# Side-chain swaps in an antibody against moesin/ezrin/radixin homolog 1

The target, moesin/ezrin/radixin homolog 1 (residues unprefixed): MPKAVNVRVTTIDAELEFAIQPNTTGKQLFDQVVKTIGLREIWFFGLQYTDTKSFSTWLKLNKKVMVQDVKKESPLQFKFRAKFYPEDVAEELIQDITLRLFYLQVLSVDTHDGWTIGKYLNFNCQQQ

The starting antibody Fv (heavy chain H:, light chain L:, each numbered sequentially): VH: QVQLQESGPGLVKPSQTLSLTCSFSGFSLSTPGVGVGWIRQPSGKGLEWLAYISSNDKKYYNPSLKSRLTISKDTSKNQVSLKITSVTAADTAVYFCARIVIKVIDYWGQGTLVTVSS VL: DIQMTQSTSSLSASVGDRVTITCRASQRISSYLAWYQQKPGKAVKLLIYYRKYLQSGVPSRFSGSGSGTDYTLTISSLQQEDFATYFCQQSYSNSFTFGQGTKLEIK

Every structure and binding effect here comes from computation rather than experiment.

## H:V104L and L:S31Y

H:V104 rests against target Y103, and L:S31 against D96. Does binding get worse or better with this variant?

Prediction: Most likely neither. Both larger side chains keep the same partners, so extra bulk seems to add little.

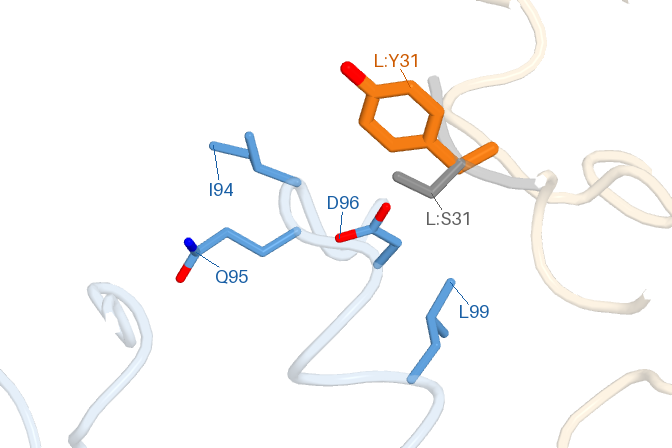
L:S31Y near I94, D96 and L99, with the old side chain gray, the new orange and target residues blue. Throughout, dashed lines are the polar contacts of just the one model drawn; some don't hold up in repeat predictions, and the text doesn't count them.

## L:Y32I

L:Y32 hydrogen-bonds to the backbone of V89 and L93 and touches A90 and L99. Does isoleucine strengthen or weaken the complex?

Prediction: It does neither. Isoleucine keeps only L99, but new hydrogen bonds, from H:N56 to the E87 backbone and H:Y60 to D88, may compensate.

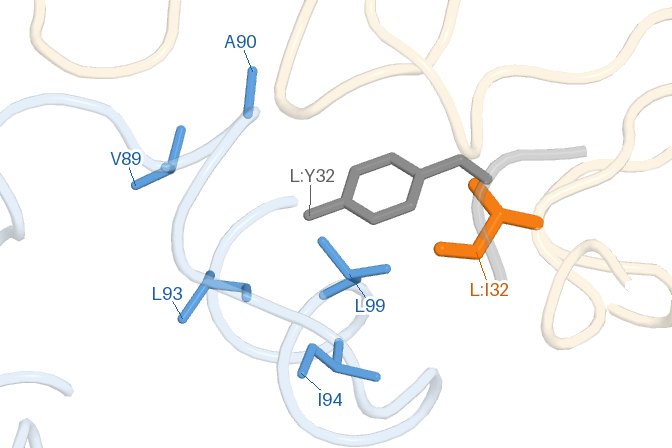
L:Y32I beside V89, A90, L93 and L99.

## L:K52R and L:Y92R

L:K52 forms a salt bridge with D96, while L:Y92 grazes A90. Is the effect of two arginines on affinity positive, negative, or null?

Prediction: Positive, and this becomes the parent sequence. The pose shifts, L:R52 adds packing to its salt bridge, and L:R92 hydrogen-bonds to the A90 backbone. Arginine's reach and multiple hydrogen-bond donors could help at either site.

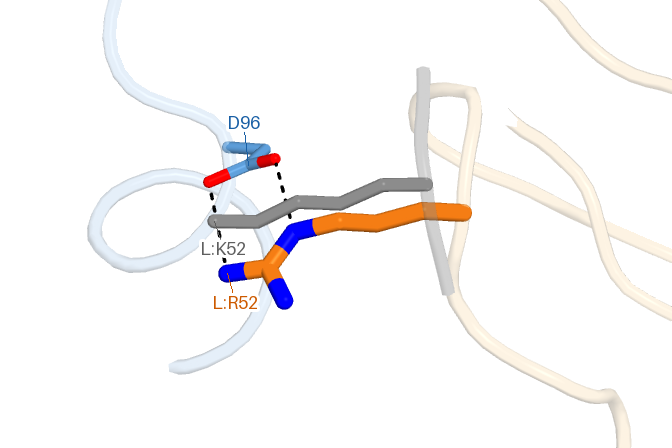
L:K52R beside D96.

## H:K103R

H:K103 only brushes A90. Would arginine help or hurt the interaction?

Prediction: Help, so the swap is carried forward. H:R103 lies against V89 and A90, suggesting that its broad guanidinium group improves packing while preserving the charge.

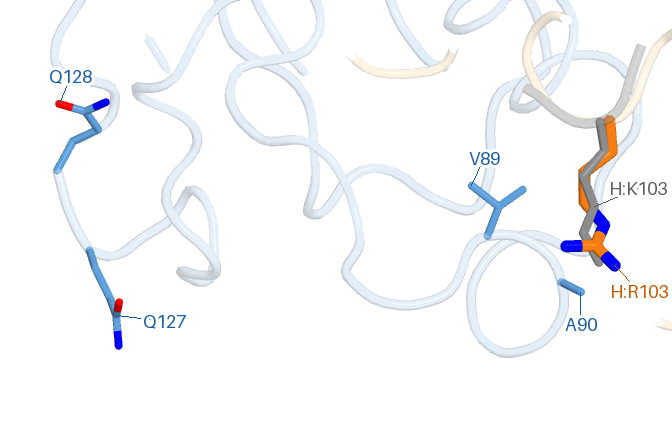
H:K103R with V89, A90, Q127 and Q128.

## H:V101W and L:Y50L

H:V101 contacts Y103, V106 and L107, while L:Y50 meets L99, R100 and Y103. Can you tell me whether binding gets worse or better?

Prediction: Much worse, most likely. No reliable bound arrangement emerges, so contacts cannot explain it. Tryptophan may crowd the helix, or leucine may cover it too poorly.

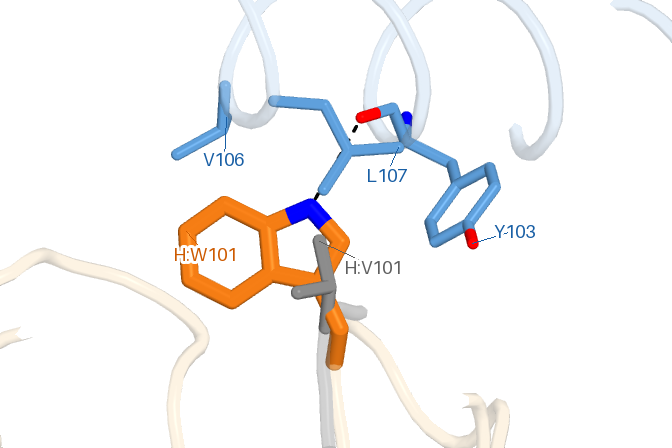
H:V101W with Y103, V106 and L107.

## L:R52K and L:R92L

L:R52 pairs with D96; in the current parent sequence, L:R92 touches A90 and forms a salt bridge with E91. Do these swaps strengthen or weaken the complex?

Prediction: They weaken it greatly. Lysine still pairs with D96, but leucine finds no lasting partner. That points toward losing L:R92, although neither swap is tested alone.

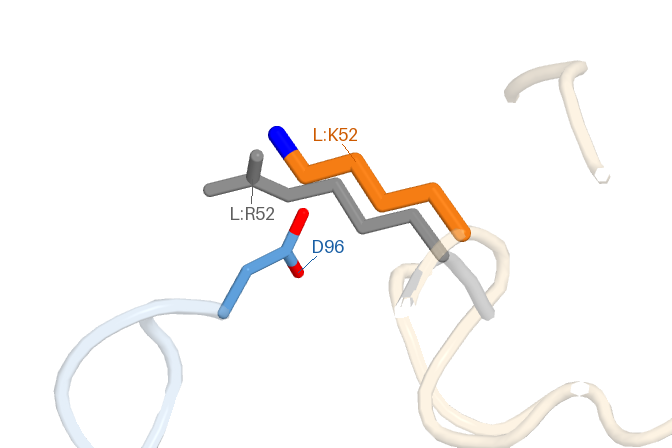
L:R52K beside D96.

## H:G33L

H:G33 scarcely reaches Y85. Is leucine's effect on affinity positive, negative, or null?

Prediction: Null, so glycine stays. Leucine meets Y85 and V106, but H:I102 loses Y85 and Y103, and L:R92 loses E91. Gains and losses may cancel.

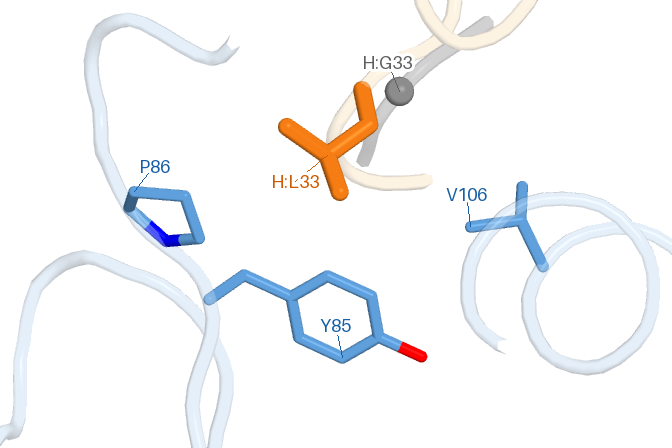
H:G33L near Y85, P86 and V106.

## H:S28N, L:Y50W and L:R52N

H:S28 has no regular partner, L:Y50 covers L99, R100 and Y103, and L:R52 pairs with D96. Would these swaps help or hurt?

Prediction: Hurt, badly. The variant cannot be placed confidently on the target, leaving no contacts to interpret. Tryptophan's bulk and the lost positive charge are both plausible causes.

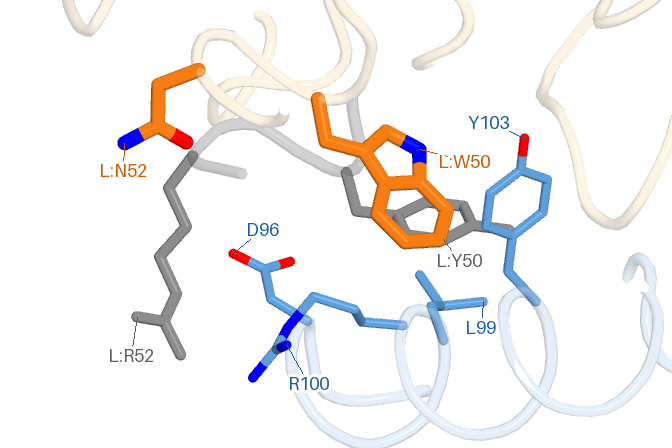
L:Y50W and L:R52N with D96, L99, R100 and Y103.

## H:G33F, L:Y49W and L:R52K

H:G33 grazes Y85, framework residue L:Y49 hydrogen-bonds to R100 and touches Y103, and L:R52 pairs with D96. Does binding get worse or better?

Prediction: Worse, most likely. Phenylalanine reaches Y85 and V106, and lysine retains D96. Tryptophan spreads across R100, Y103 and L104 but lacks tyrosine's hydrogen bond, one possible cost among three simultaneous changes.

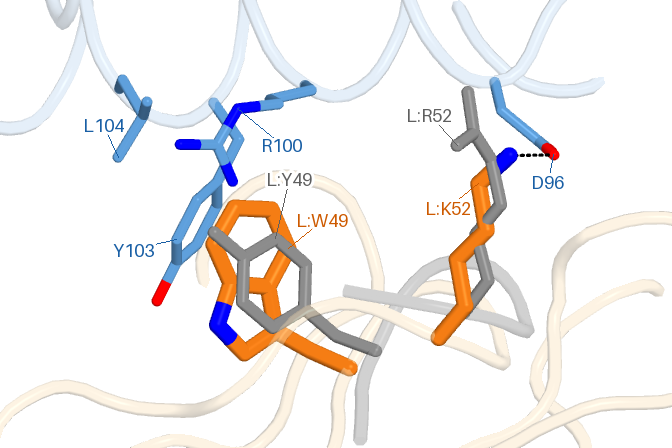
L:Y49W and L:R52K with D96, R100, Y103 and L104.

## H:F27D and L:Q55L

H:F27 makes no consistent target contact, and L:Q55 skims Y103. Does this variant strengthen or weaken the complex?

Prediction: It does neither. The replacements are just as uninvolved, which probably explains the tolerance.

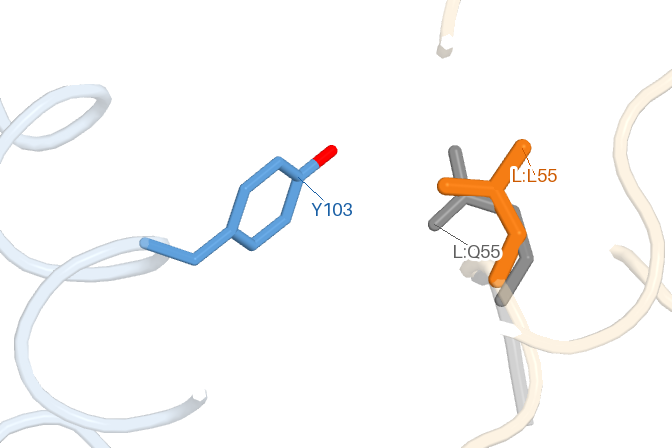
L:Q55L near Y103.

## L:Y53V

L:Y53 lies across D96 and R100. Is valine's effect on affinity positive, negative, or null?

Prediction: Negative. Valine reaches only R100, and L:Y49 loses its hydrogen bond to that residue. The tyrosine ring probably spans this helical turn and supports neighboring contacts in a way a short side chain cannot.

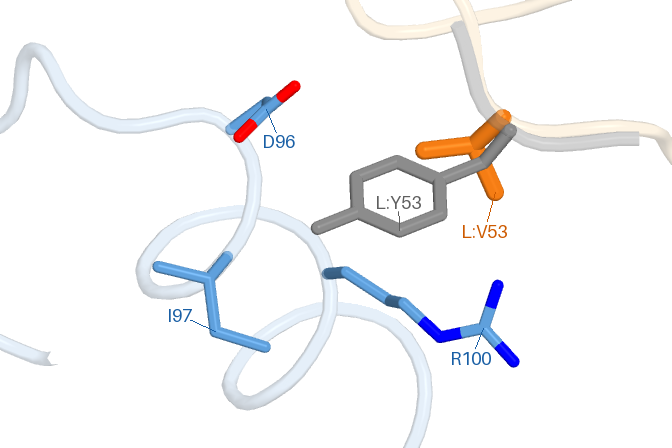
L:Y53V beside D96, I97 and R100.

## H:T31I and L:R51H

H:T31 brushes V106, while L:R51 forms a salt bridge with D96. Would these swaps help or hurt?

Prediction: Neither, really. Isoleucine only grazes V106 and H112, and histidine touches D96 without a salt bridge. The bridge from L:R52 may suffice.

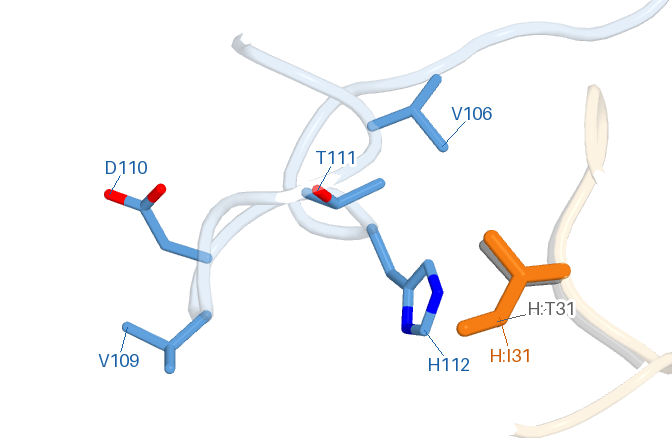
H:T31I near V106 and H112.

## H:I102V

H:I102 sits among Y85, V89, F102, Y103 and V106. Can you tell me whether binding gets worse or better with valine?

Prediction: Better, most likely, and valine joins the parent sequence. It keeps every partner except Y85, so contacts alone do not explain the gain. Perhaps one carbon fewer fits this hydrophobic patch with less strain.

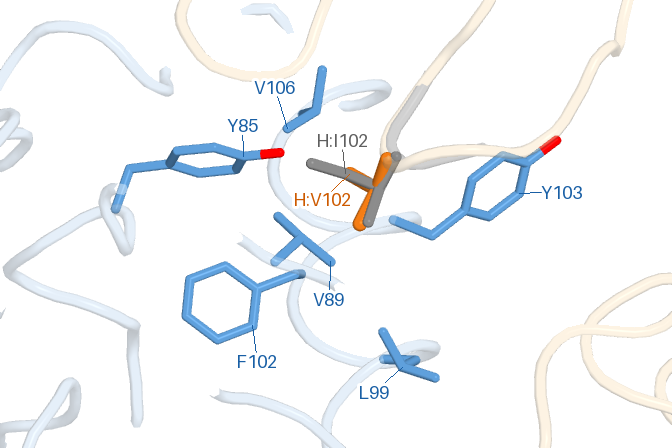
H:I102V among Y85, V89, F102, Y103 and V106.

## H:T31K, H:V102L and L:Y32S

H:T31 skims V106, H:V102 occupies the hydrophobic patch, and L:Y32 bonds to the V89 and L93 backbone. Do these swaps strengthen or weaken the complex?

Prediction: They weaken it sharply. Lysine gains a hydrogen bond to the V106 backbone and leucine keeps valine's partners, but serine loses steady contact altogether. The missing tyrosine may matter, as may crowding by leucine.

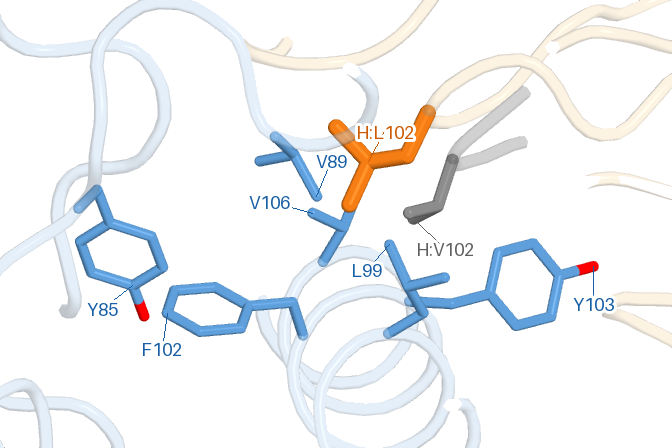
H:V102L among V89, F102, Y103 and V106.

## H:G33L, H:I105M and L:S30G

H:G33 and L:S30 lightly touch Y85 and I94, respectively; H:I105 has no stable target partner. Is the effect on affinity positive, negative, or null?

Prediction: Positive, and all three swaps carry forward. H:L33 nestles among Y85, F102, V106 and W115, while the other two make no steady contact. Leucine alone is neutral in the earlier parent sequence, so the smaller H:V102 may now make room, or the accompanying swaps may act indirectly.

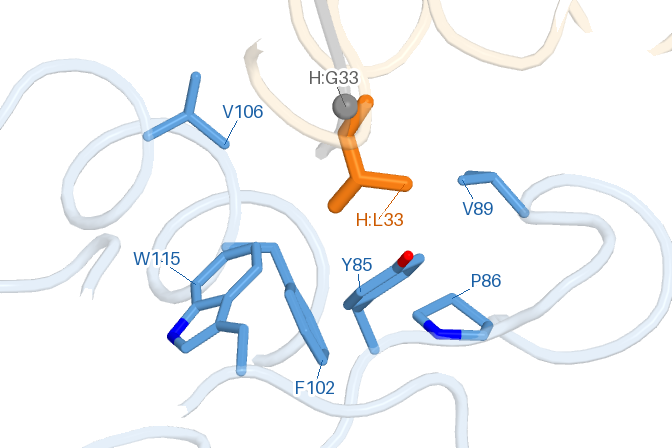
H:G33L among Y85, F102, V106 and W115.

## L:Y32I and L:Y53N

L:Y32 holds the V89 and L93 backbone, and L:Y53 spans D96 and R100. Would replacing both help or hurt?

Prediction: Hurt. Isoleucine touches only L99, and asparagine hydrogen-bonds to R100 but loses D96. The earlier single swaps suggest that losing L:Y53 costs more, though the parent sequence has since changed.

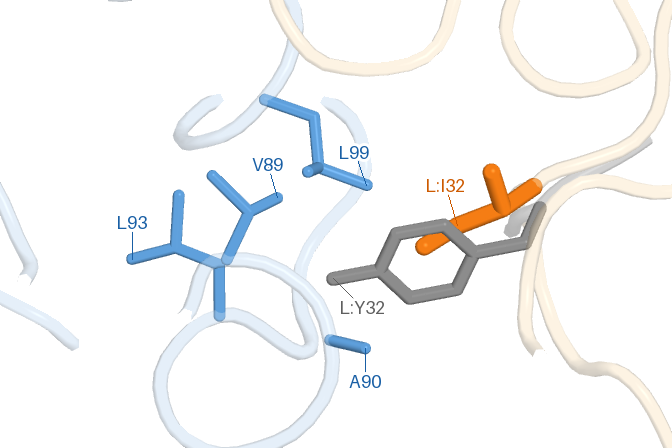
L:Y32I with V89, A90, L93 and L99.

## H:P32L, L:Y32M and L:Y50L

H:P32 touches Y85 and W115, L:Y32 bonds to the V89 and L93 backbone, and L:Y50 covers L99, R100 and Y103. Does binding get worse or better?

Prediction: Worse, most likely. H:L32 adds T116, I117, Y120 and a backbone hydrogen bond with W115. However, L:M32 keeps only L99 and L:L50 loses Y103, so removing the tyrosines may outweigh those gains.

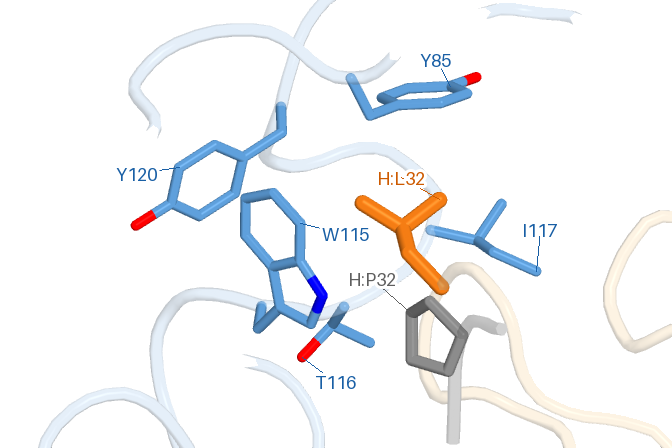
H:P32L with Y85, W115, T116, I117 and Y120.

## What this target wants from a binder

The best design carries H:G33L, H:I102V, H:K103R, H:I105M, L:S30G, L:K52R and L:Y92R, and is predicted to bind far better than the start.

Its sequence: VH: QVQLQESGPGLVKPSQTLSLTCSFSGFSLSTPLVGVGWIRQPSGKGLEWLAYISSNDKKYYNPSLKSRLTISKDTSKNQVSLKITSVTAADTAVYFCARIVVRVMDYWGQGTLVTVSS VL: DIQMTQSTSSLSASVGDRVTITCRASQRIGSYLAWYQQKPGKAVKLLIYYRRYLQSGVPSRFSGSGSGTDYTLTISSLQQEDFATYFCQQSRSNSFTFGQGTKLEIK

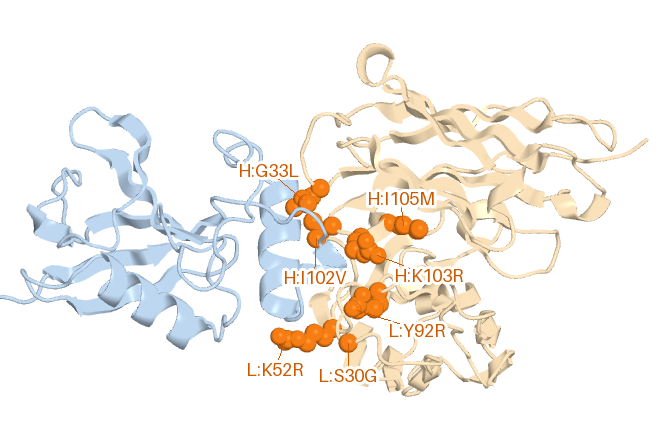
The final complex, target pale blue and binder pale orange, with changed side chains as orange spheres.

The predictions favor tyrosines at L:49, L:50 and L:53 along the helix bearing D96, R100 and Y103, though only L:53 is tested alone. They also favor arginines at L:52 and L:92, introduced together, with L:52 answering the charge of D96. Tyrosine at L:32 supplies hydrogen bonds to the target backbone, although isoleucine is tolerated in the starting design.

On the heavy chain, they favor compact valines at H:101 and H:102 against the hydrophobic surface around Y103, and arginine at H:103 over V89 and A90. Leucine at H:33, reaching F102 and W115, suits the final combination.

The changes to avoid, by these predictions, are shortening L:Y53, removing several tyrosines together, and combinations that put tryptophan against the helix or give up the arginines at L:52 and L:92. Extra contacts alone do not ensure better predicted binding.